An antibody Fv against a DUF7660 domain

The chain of our target ends on a glutamate, an acidic side chain right beside the terminus. The target is a DUF7660 domain-containing protein from Sphaerimonospora thailandensis, possibly just one domain of it, and the binder is an antibody Fv. Every structure and binding change here came from computation, not from observation.

Here is the target: MVEVNELGDGLEEVRARGDLVQFIQGLRLNLREDSSSWENVSLDGYLEAMSAWLEDLEGLMNNKGHPVPENPSWALIAEMLQAAAVYE

And here is the starting design: VH: QVQLVQSGAEVKKPGSSVKVSCKASGGRSRSQAISWVRQAPGQGLEWMGGILRFFDDINYAQKFQGRVTITADESTSTAYMELSSLRSEDTAVYYCARLVRLSSSSGGRRASAFLIWGQGTTVTVSS VL: QSALTQPASVSASPGQSITISCTGTSSDIGKYNSVSWYQQHPGKAPKLLIFDVSSRPSGVSHRFSGSKSGNTASLTISGLQAEDEADYYCASLLEVLYAVFGTGTKVTVL

In silico complex, binder last:
């Protein structure tokens, strides 16, 4: 039985490399089962959105009053991968 | 095709508040970045603030900081703008507009613009 | 952030070309290529004409073109037609979810 999670599910649980592996498998399942929730479904569009989100990251963090991290955590990488699905 | 439908006209007294809604409907596209822009009679467009719905990222123009509150309800695809401590100078048409990243002729990174606009909500503040 | 400066009005006869300027600073127009132009007929919501300085969205006439030099962006309307009589606004997107509009230009077709 395949359970389809919503985008954003499990992000808080990403602490180590293995958690990111599982998070990515969740994204793959979500794309297959609920692609209508994705703005960026082509590989080219997804990669472009990822680049755009990263370019905007400082502004996004500043708008929330959060510091911009010097080094990416596994959680930040997971956040980036999720953001690329919906960033328009 | 995505549409933005706003709530109806309002007449308010000075000192009160108004809350305008903006519902996204139609099409596949999801309203992720909604801005609020107002236009006083005979005047130009003035950006008030906006929200990135999925990310809960909110920004306000300095002029309205402290008086404007922008929120969104994901379940109903509706954004809201509330303006408090109303004065006669707040009489205007209030628009919501969706910021959309579009493919440019240069072929590089998609560029943002206000492609989709609501019909406008007239707010009249009078004593 | 101050509004971008546009001329208050511009007029010309049908068939002529006009150019509307939009002047900002090195912190907005001079820094970002996220410049867009909007047409507004009386009683109507604005309509996007130009984005990314010079790109036209689908369905917008090739009579509209845009450019930028230094701190000034320009919209050119060639082959002026009666339906082009409207107000025109530039906008600059400075950062994520932050915008500033120009003061607006009323175009009159004589």
């Amino acid at each position: 039985m395949v359970e389809v999670n919503e985008l954003g599910d499990g992000l808080e649980e990403v602490r180590a490399r293995g958690d990111l592996v599982q998070f990515i498998q969740g994204l793959r399942l979500n794309l297959r089962e609920d692609s209508s929730s994705w703005e960026n479904v082509s590989l080219d569009g997804y990669l472009e959105a990822m680049s755009a989100w990263l370019e905007d990251l400082e502004g996004l963090m500043n708008n929330k009053g959060h510091p911009v991290p010097e080094n990416p955590s596994w959680a930040l990488i997971a956040e980036m991968l999720q953001a690329a699905a919906v960033y328009e | 095709q995505v549409q933005l439908v706003q709530s109806g006209a309002e007449v308010k007294k000075p000192g009160s508040s108004v809350k305008v809604s903006c519902k996204a409907s139609g099409g596949r596209s999801r309203s992720q970045a909604i801005s609020w822009v107002r236009q006083a009679p005979g005047q130009g467009l003035e950006w008030m603030g906006g929200i990135l719905r999925f990310f809960d990222d909110i920004n306000y123009a300095q002029k309205f900081q402290g008086r404007v509150t922008i929120t969104a309800d994901e379940s109903t695809s509706t954004a809201y703008m509330e303006l408090s401590s109303l004065r006669s100078e707040d009489t205007a048409v209030y628009y919501c507009a969706r910021l959309v990243r579009l493919s440019s002729s240069s072929g590089g990174r998609r560029a943002s613009a206000f492609l989709i606009w609501g019909q406008g909500t007239t707010v009249t503040v009078s004593s | 952030q101050s509004a971008l400066t546009q001329p208050a009005s511009v007029s010309a006869s049908p068939g002529q070309s006009i150019t509307i300027s939009c002047t900002g600073t090195s912190s907005d127009i001079g820094k970002y290529n996220s410049v867009s132009w909007y047409q507004q007929h009386p009683g109507k919501a604005p309509k996007l004409l130009i984005f990314d300085v010079s790109s036209r969205p689908s369905g917008v006439s090739h009579r509209f073109s845009g450019s930028k030099s230094g701190n000034t962006a320009s919209l050119t309307i060639s082959g002026l037609q009666a339906e082009d009589e409207a107000d025109y606004y530039c906008a600059s997107l400075l950062e994520v979810l932050y915008a500033v509009f120009g003061t607006g230009t009323k175009v009159t077709v004589l």

Numbering runs sequentially along each chain. H: and L: mark the binder's heavy and light chains, and residues without a prefix belong to the target.

When H:D57E and H:R109F were introduced into the starting design, our first running best, predicted binding weakened. The changes lengthened an acid in CDR-H2 and removed a positive charge from CDR-H3. Neither design could be placed reliably on the target, so contacts could not explain the drop.

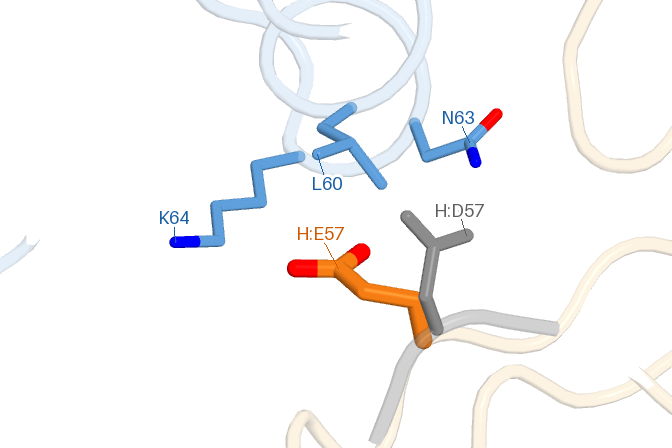
H:D57E near target L60, N63 and K64, with the old side chain gray, the new one orange and the target's residues blue. Each close-up shows one of several predicted models, with close polar atoms joined by dashes; some don't hold up in repeat predictions, and the text doesn't count them.

For predicted binding, H:D57N with L:Y98N was hugely beneficial, and this variant became the running best. Now a defined pose appeared. H:N57 lay against L60 and N63, hydrogen bonding to the backbone of the first and also to the second, while L:N98, in CDR-L3, made no lasting contact. An amide can donate hydrogen bonds where a carboxylate cannot, which suggested a role for H:N57, although neither change was tested alone.

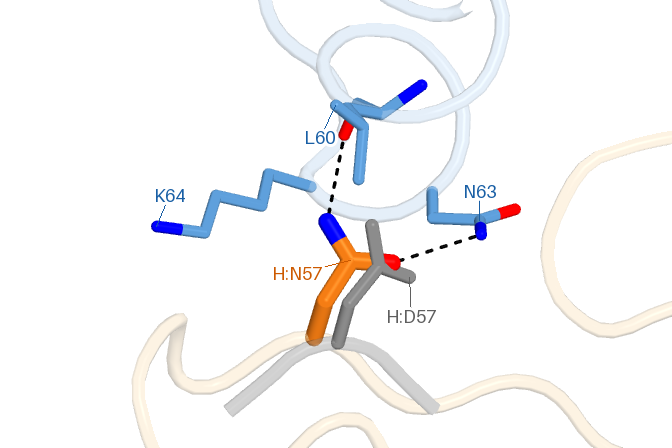
H:D57N with target L60, N63 and K64.

The H:S31M and H:R110Y variant was a far weaker predicted binder than the running best. In CDR-H3, H:R110 had formed a salt bridge with E48 and hydrogen bonds to N40, G45 and E48; tyrosine merely rested against E48. In CDR-H1, methionine lost the serine's contact with V86. The neighboring H:R101 and H:R109 also shed contacts, so the damage seemed to spread.

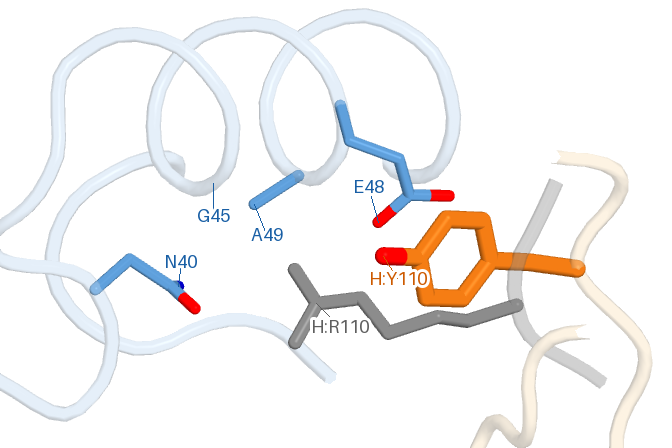
H:R110Y with target N40, G45, E48 and A49.

What H:R28V and H:Q32K did to predicted binding was reduce it. Both sat in CDR-H1. Where glutamine had only grazed E88, that terminal glutamate, lysine formed salt bridges to it and to E39. But valine gave up the arginine's contact with S36, and H:R110 lost its bond to G45. Attractive new charge pairs, then, did not guarantee a better design.

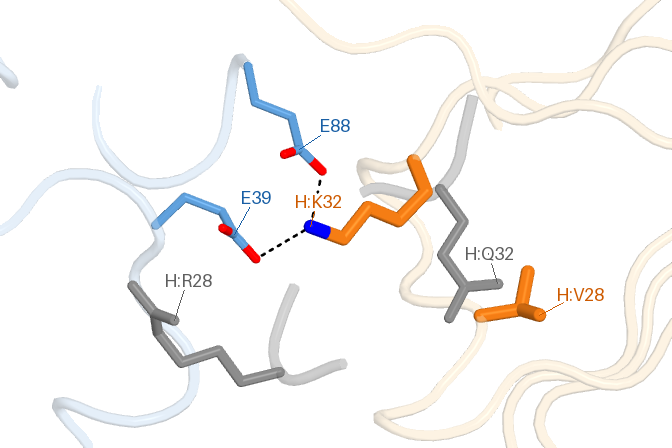
H:R28V and H:Q32K with target E39 and E88, the old binder laid onto the new pose.

With H:L52I and H:R98Y installed, the Fv was an inferior binder in the prediction. H:L52, in CDR-H2, had only brushed L60 and Y87, and isoleucine still brushed L60. In CDR-H3, H:R98 had formed a salt bridge with E88, whereas tyrosine found no stable partner. Contacts with S37, V86 and G45 disappeared elsewhere, leaving the cause uncertain.

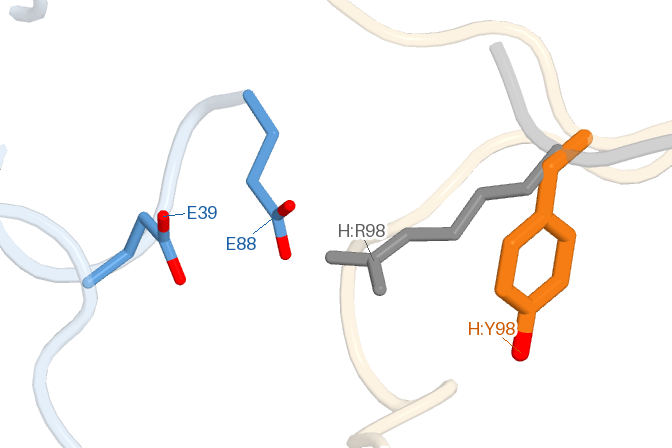
H:R98Y with target E39 and E88.

When H:D56E and H:R101M were introduced, predicted binding fell sharply, and the pose was no longer reliable. H:D56, in CDR-H2, had hardly reached K64. H:R101, however, had paired with E48, hydrogen bonded to the Y87 backbone and leaned on E88. Methionine offers length without that charge or those donors, making it the likelier culprit.

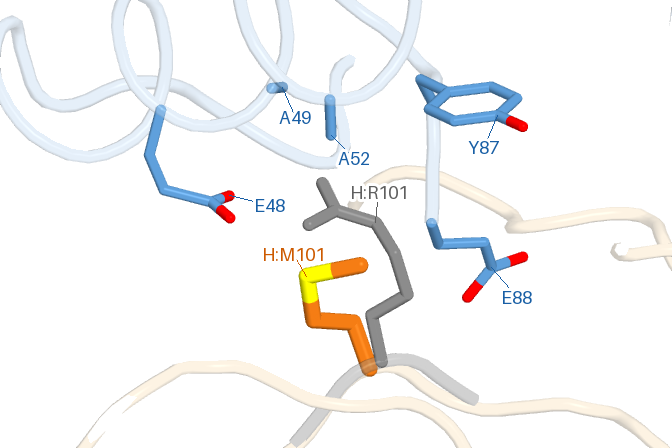
H:R101M with target E48, A49, A52, Y87 and E88, the variant laid onto the earlier design's pose.

For predicted binding, H:V100R with H:S112R was beneficial, and both were carried into the new running best. Neither original CDR-H3 residue had held on to the target. Now H:R100 formed salt bridges with E39 and E88, while H:R112 paired with D56 and hydrogen bonded to Y87. The H:A33 backbone also bonded to E88, and H:R101 settled against A52 and Y87, though H:R110 let go of N40 and G45. Long, positive side chains apparently suited this acidic surface.

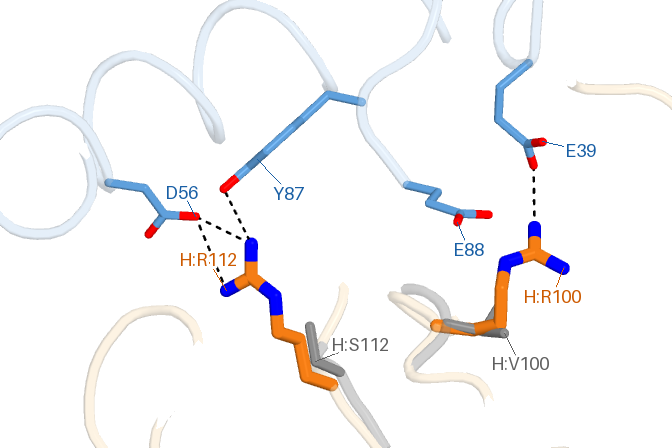
H:V100R and H:S112R with target E39, D56, Y87 and E88.

The H:S103P and H:R110K variant, set against that running best, was predicted to bind equivalently and was not kept. Position H:103, in CDR-H3, stayed out of steady contact either way. Lysine still lay against E48, without the salt bridge or backbone hydrogen bond. Perhaps a positive charge nearby was enough.

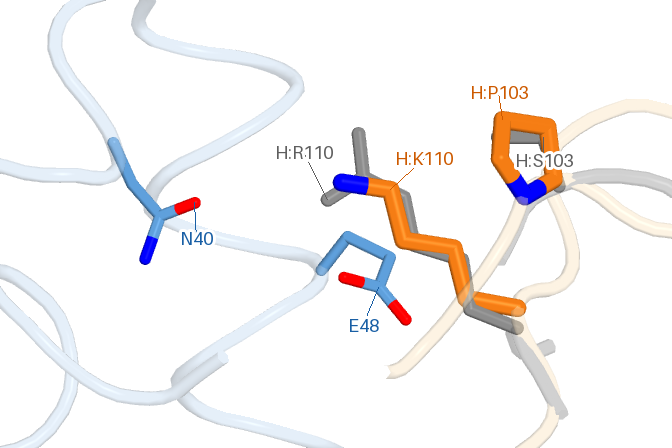
H:S103P and H:R110K with target N40 and E48.

What H:Q32L and H:R110K did to predicted binding was essentially nothing. Leucine skimmed E88 just as glutamine had, and lysine again kept only its packing against E48. The bond from H:A33 to E88 vanished too, at no evident cost.

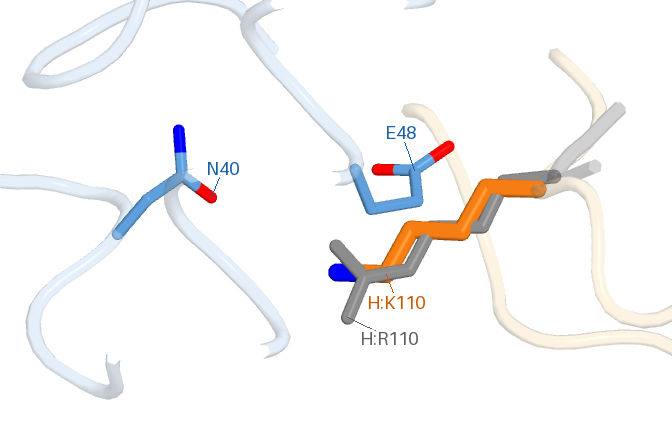
H:R110K with target N40 and E48.

With H:R53A and L:E95Q installed, the Fv was an equivalent binder in the prediction. Position H:53, in CDR-H2, engaged nothing consistently, and L:95, in CDR-L3, only grazed G59 as either acid or amide. Notice that H:R110 lost its salt bridge here as well, another hint that this particular pairing was dispensable.

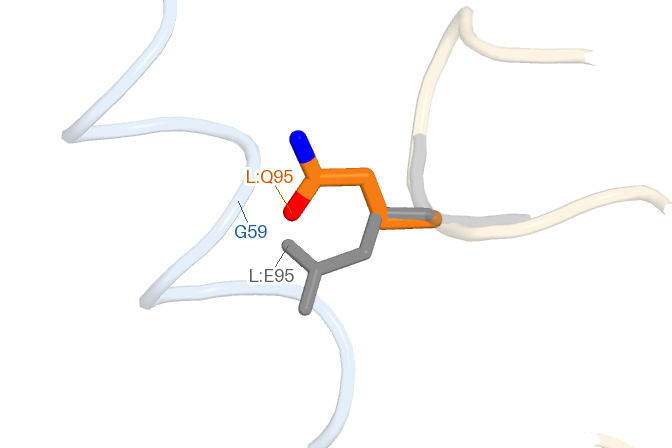
L:E95Q with target G59.

When H:S31R and H:F54H were introduced, predicted binding weakened. The arginine kept the contact with V86 and added a hydrogen bond to the S37 backbone. In CDR-H2, H:F54 had nestled against L7, Q82 and V86, and histidine no longer reached Q82. A smaller, more polar ring may have suited this largely greasy patch less well, although contacts also shifted elsewhere, including a lost bond from H:F55 to K64.

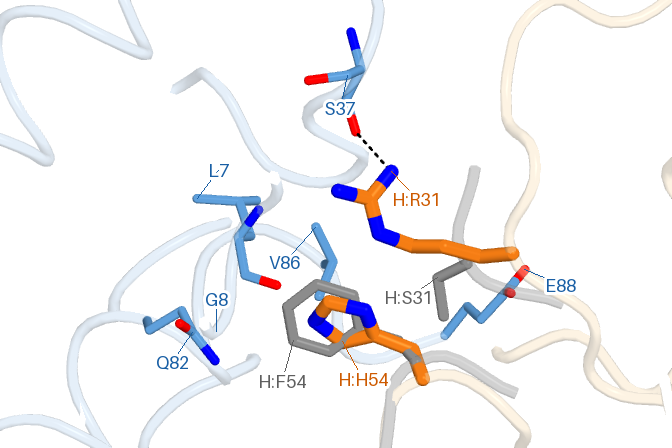
H:S31R and H:F54H with target L7, S37, Q82 and V86.

For predicted binding, H:S29Y with H:R110Y was detrimental. In CDR-H1, serine had sat against E39, and the bulkier tyrosine made no lasting contact. At H:110, tyrosine kept only the packing against E48. So had lysine, without penalty, which pointed toward the missing charge or the change at H:29.

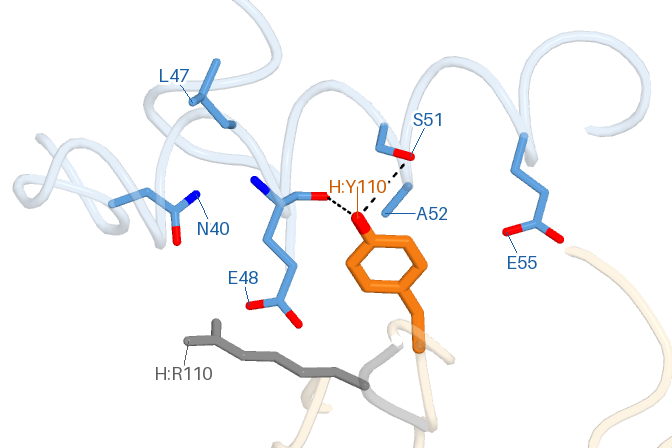
H:R110Y with target N40, E48, A52 and E55.

The H:F55Y and H:R110N variant was predicted to be a much weaker binder than the running best. H:F55, in CDR-H2, had fitted among W53, A83, V86 and Y87. Tyrosine gained hydrogen bonds to the backbones of A83 and Y87 but lost W53, while the short, neutral asparagine lost hold of E48 altogether. Either a hydroxyl in a hydrophobic pocket or the retreat from E48 could have been responsible.

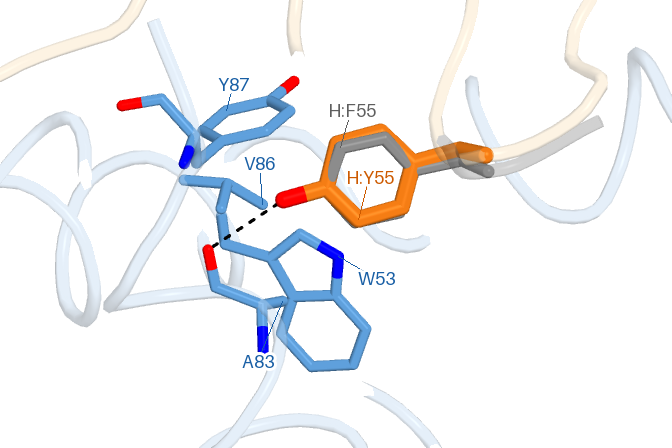
H:F55Y with target W53, A83, V86 and Y87.

What H:R110K and L:E95Q did to predicted binding was next to nothing. Lysine once more rested against E48, and glutamine lightly touched N62 as well as G59. That agreed with the earlier variants carrying either change.

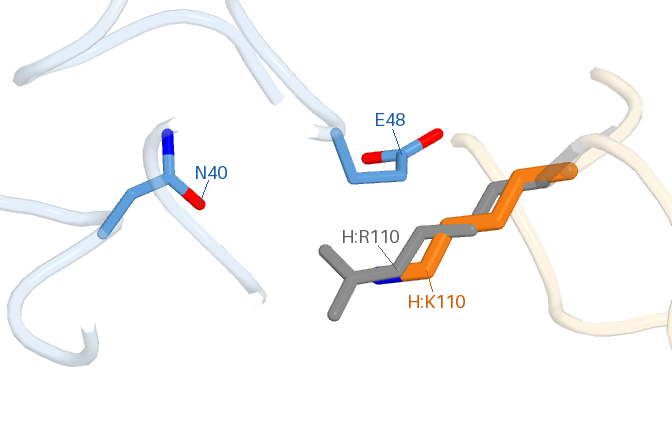
H:R110K with target N40 and E48.

With H:R101Y and H:R109K installed, the Fv was predicted to be an inferior binder. Tyrosine retained contact with E88 but lost the arginine's hold on E48, A52 and Y87. H:R109 had formed a salt bridge with E55, and lysine, despite its charge, did not stay engaged. Both losses plausibly contributed.

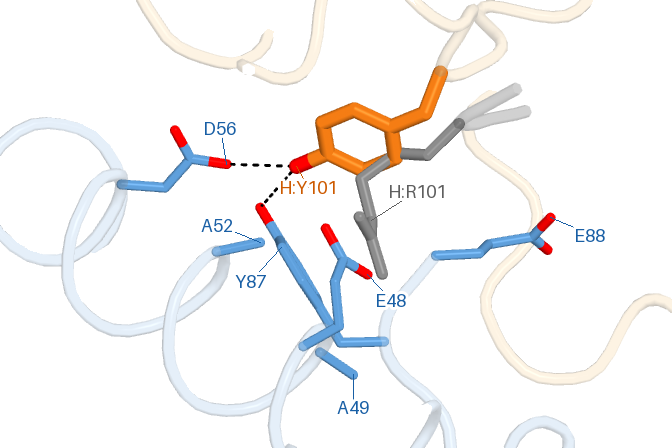
H:R101Y with target E48, A52, Y87 and E88.

When H:Q32H and H:R98Y were introduced, predicted binding was essentially unchanged. Histidine only skimmed E88, as glutamine had. This time tyrosine lay against E88 and hydrogen bonded to it, replacing the salt bridge. With H:R100 now also pairing with E88, the charge at H:98 may have mattered less than before.

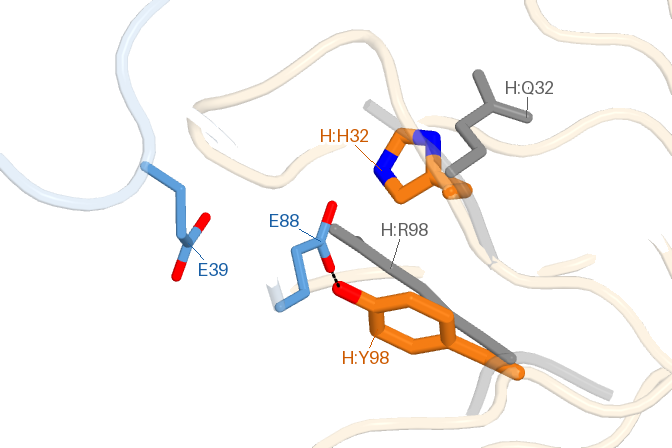
H:Q32H and H:R98Y with target E39 and E88.

The best design overall therefore carried H:D57N, L:Y98N, H:V100R and H:S112R. It had a confidently modelled interface and was predicted to bind far better than the start.

Here is its sequence: VH: QVQLVQSGAEVKKPGSSVKVSCKASGGRSRSQAISWVRQAPGQGLEWMGGILRFFDNINYAQKFQGRVTITADESTSTAYMELSSLRSEDTAVYYCARLRRLSSSSGGRRARAFLIWGQGTTVTVSS VL: QSALTQPASVSASPGQSITISCTGTSSDIGKYNSVSWYQQHPGKAPKLLIFDVSSRPSGVSHRFSGSKSGNTASLTISGLQAEDEADYYCASLLEVLNAVFGTGTKVTVL

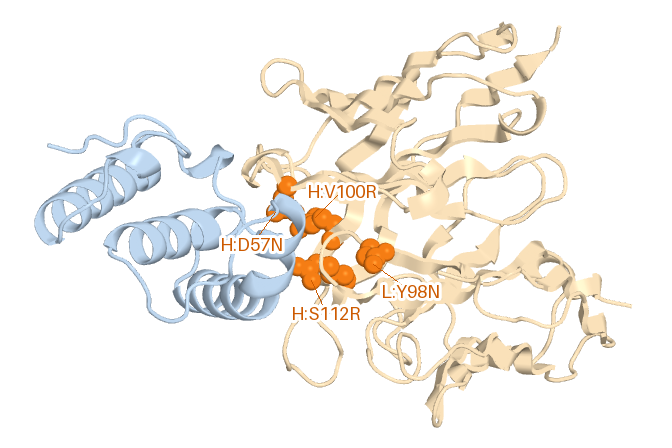
The whole final complex, with the target pale blue, the binder pale orange and side chains that differ from the start as orange spheres.

So what did this target want? The predictions favored a positively charged CDR-H3 spread across its acids: arginine at H:100 for E39 and E88, at H:101 for E48 and the Y87 backbone, at H:109 for E55, and at H:112 for D56 and Y87. H:110 accepted arginine or lysine beside E48, and H:98 tolerated tyrosine once H:R100 and H:R112 were present.

In CDR-H2, they favored phenylalanines at H:54 and H:55 over the hydrophobic surface around V86, and asparagine at H:57 against L60 and N63. Small serines at H:29 and H:31 and the light chain's L:V96, lying against D56 and L60, helped complete the interface, while H:32, H:53, H:103 and L:95 allowed some variation.

The predictions argued against an acid at H:57, neutral residues at H:101 or H:110, and more polar rings at H:54 or H:55. Because changes always came in pairs, each of those preferences remained an inference.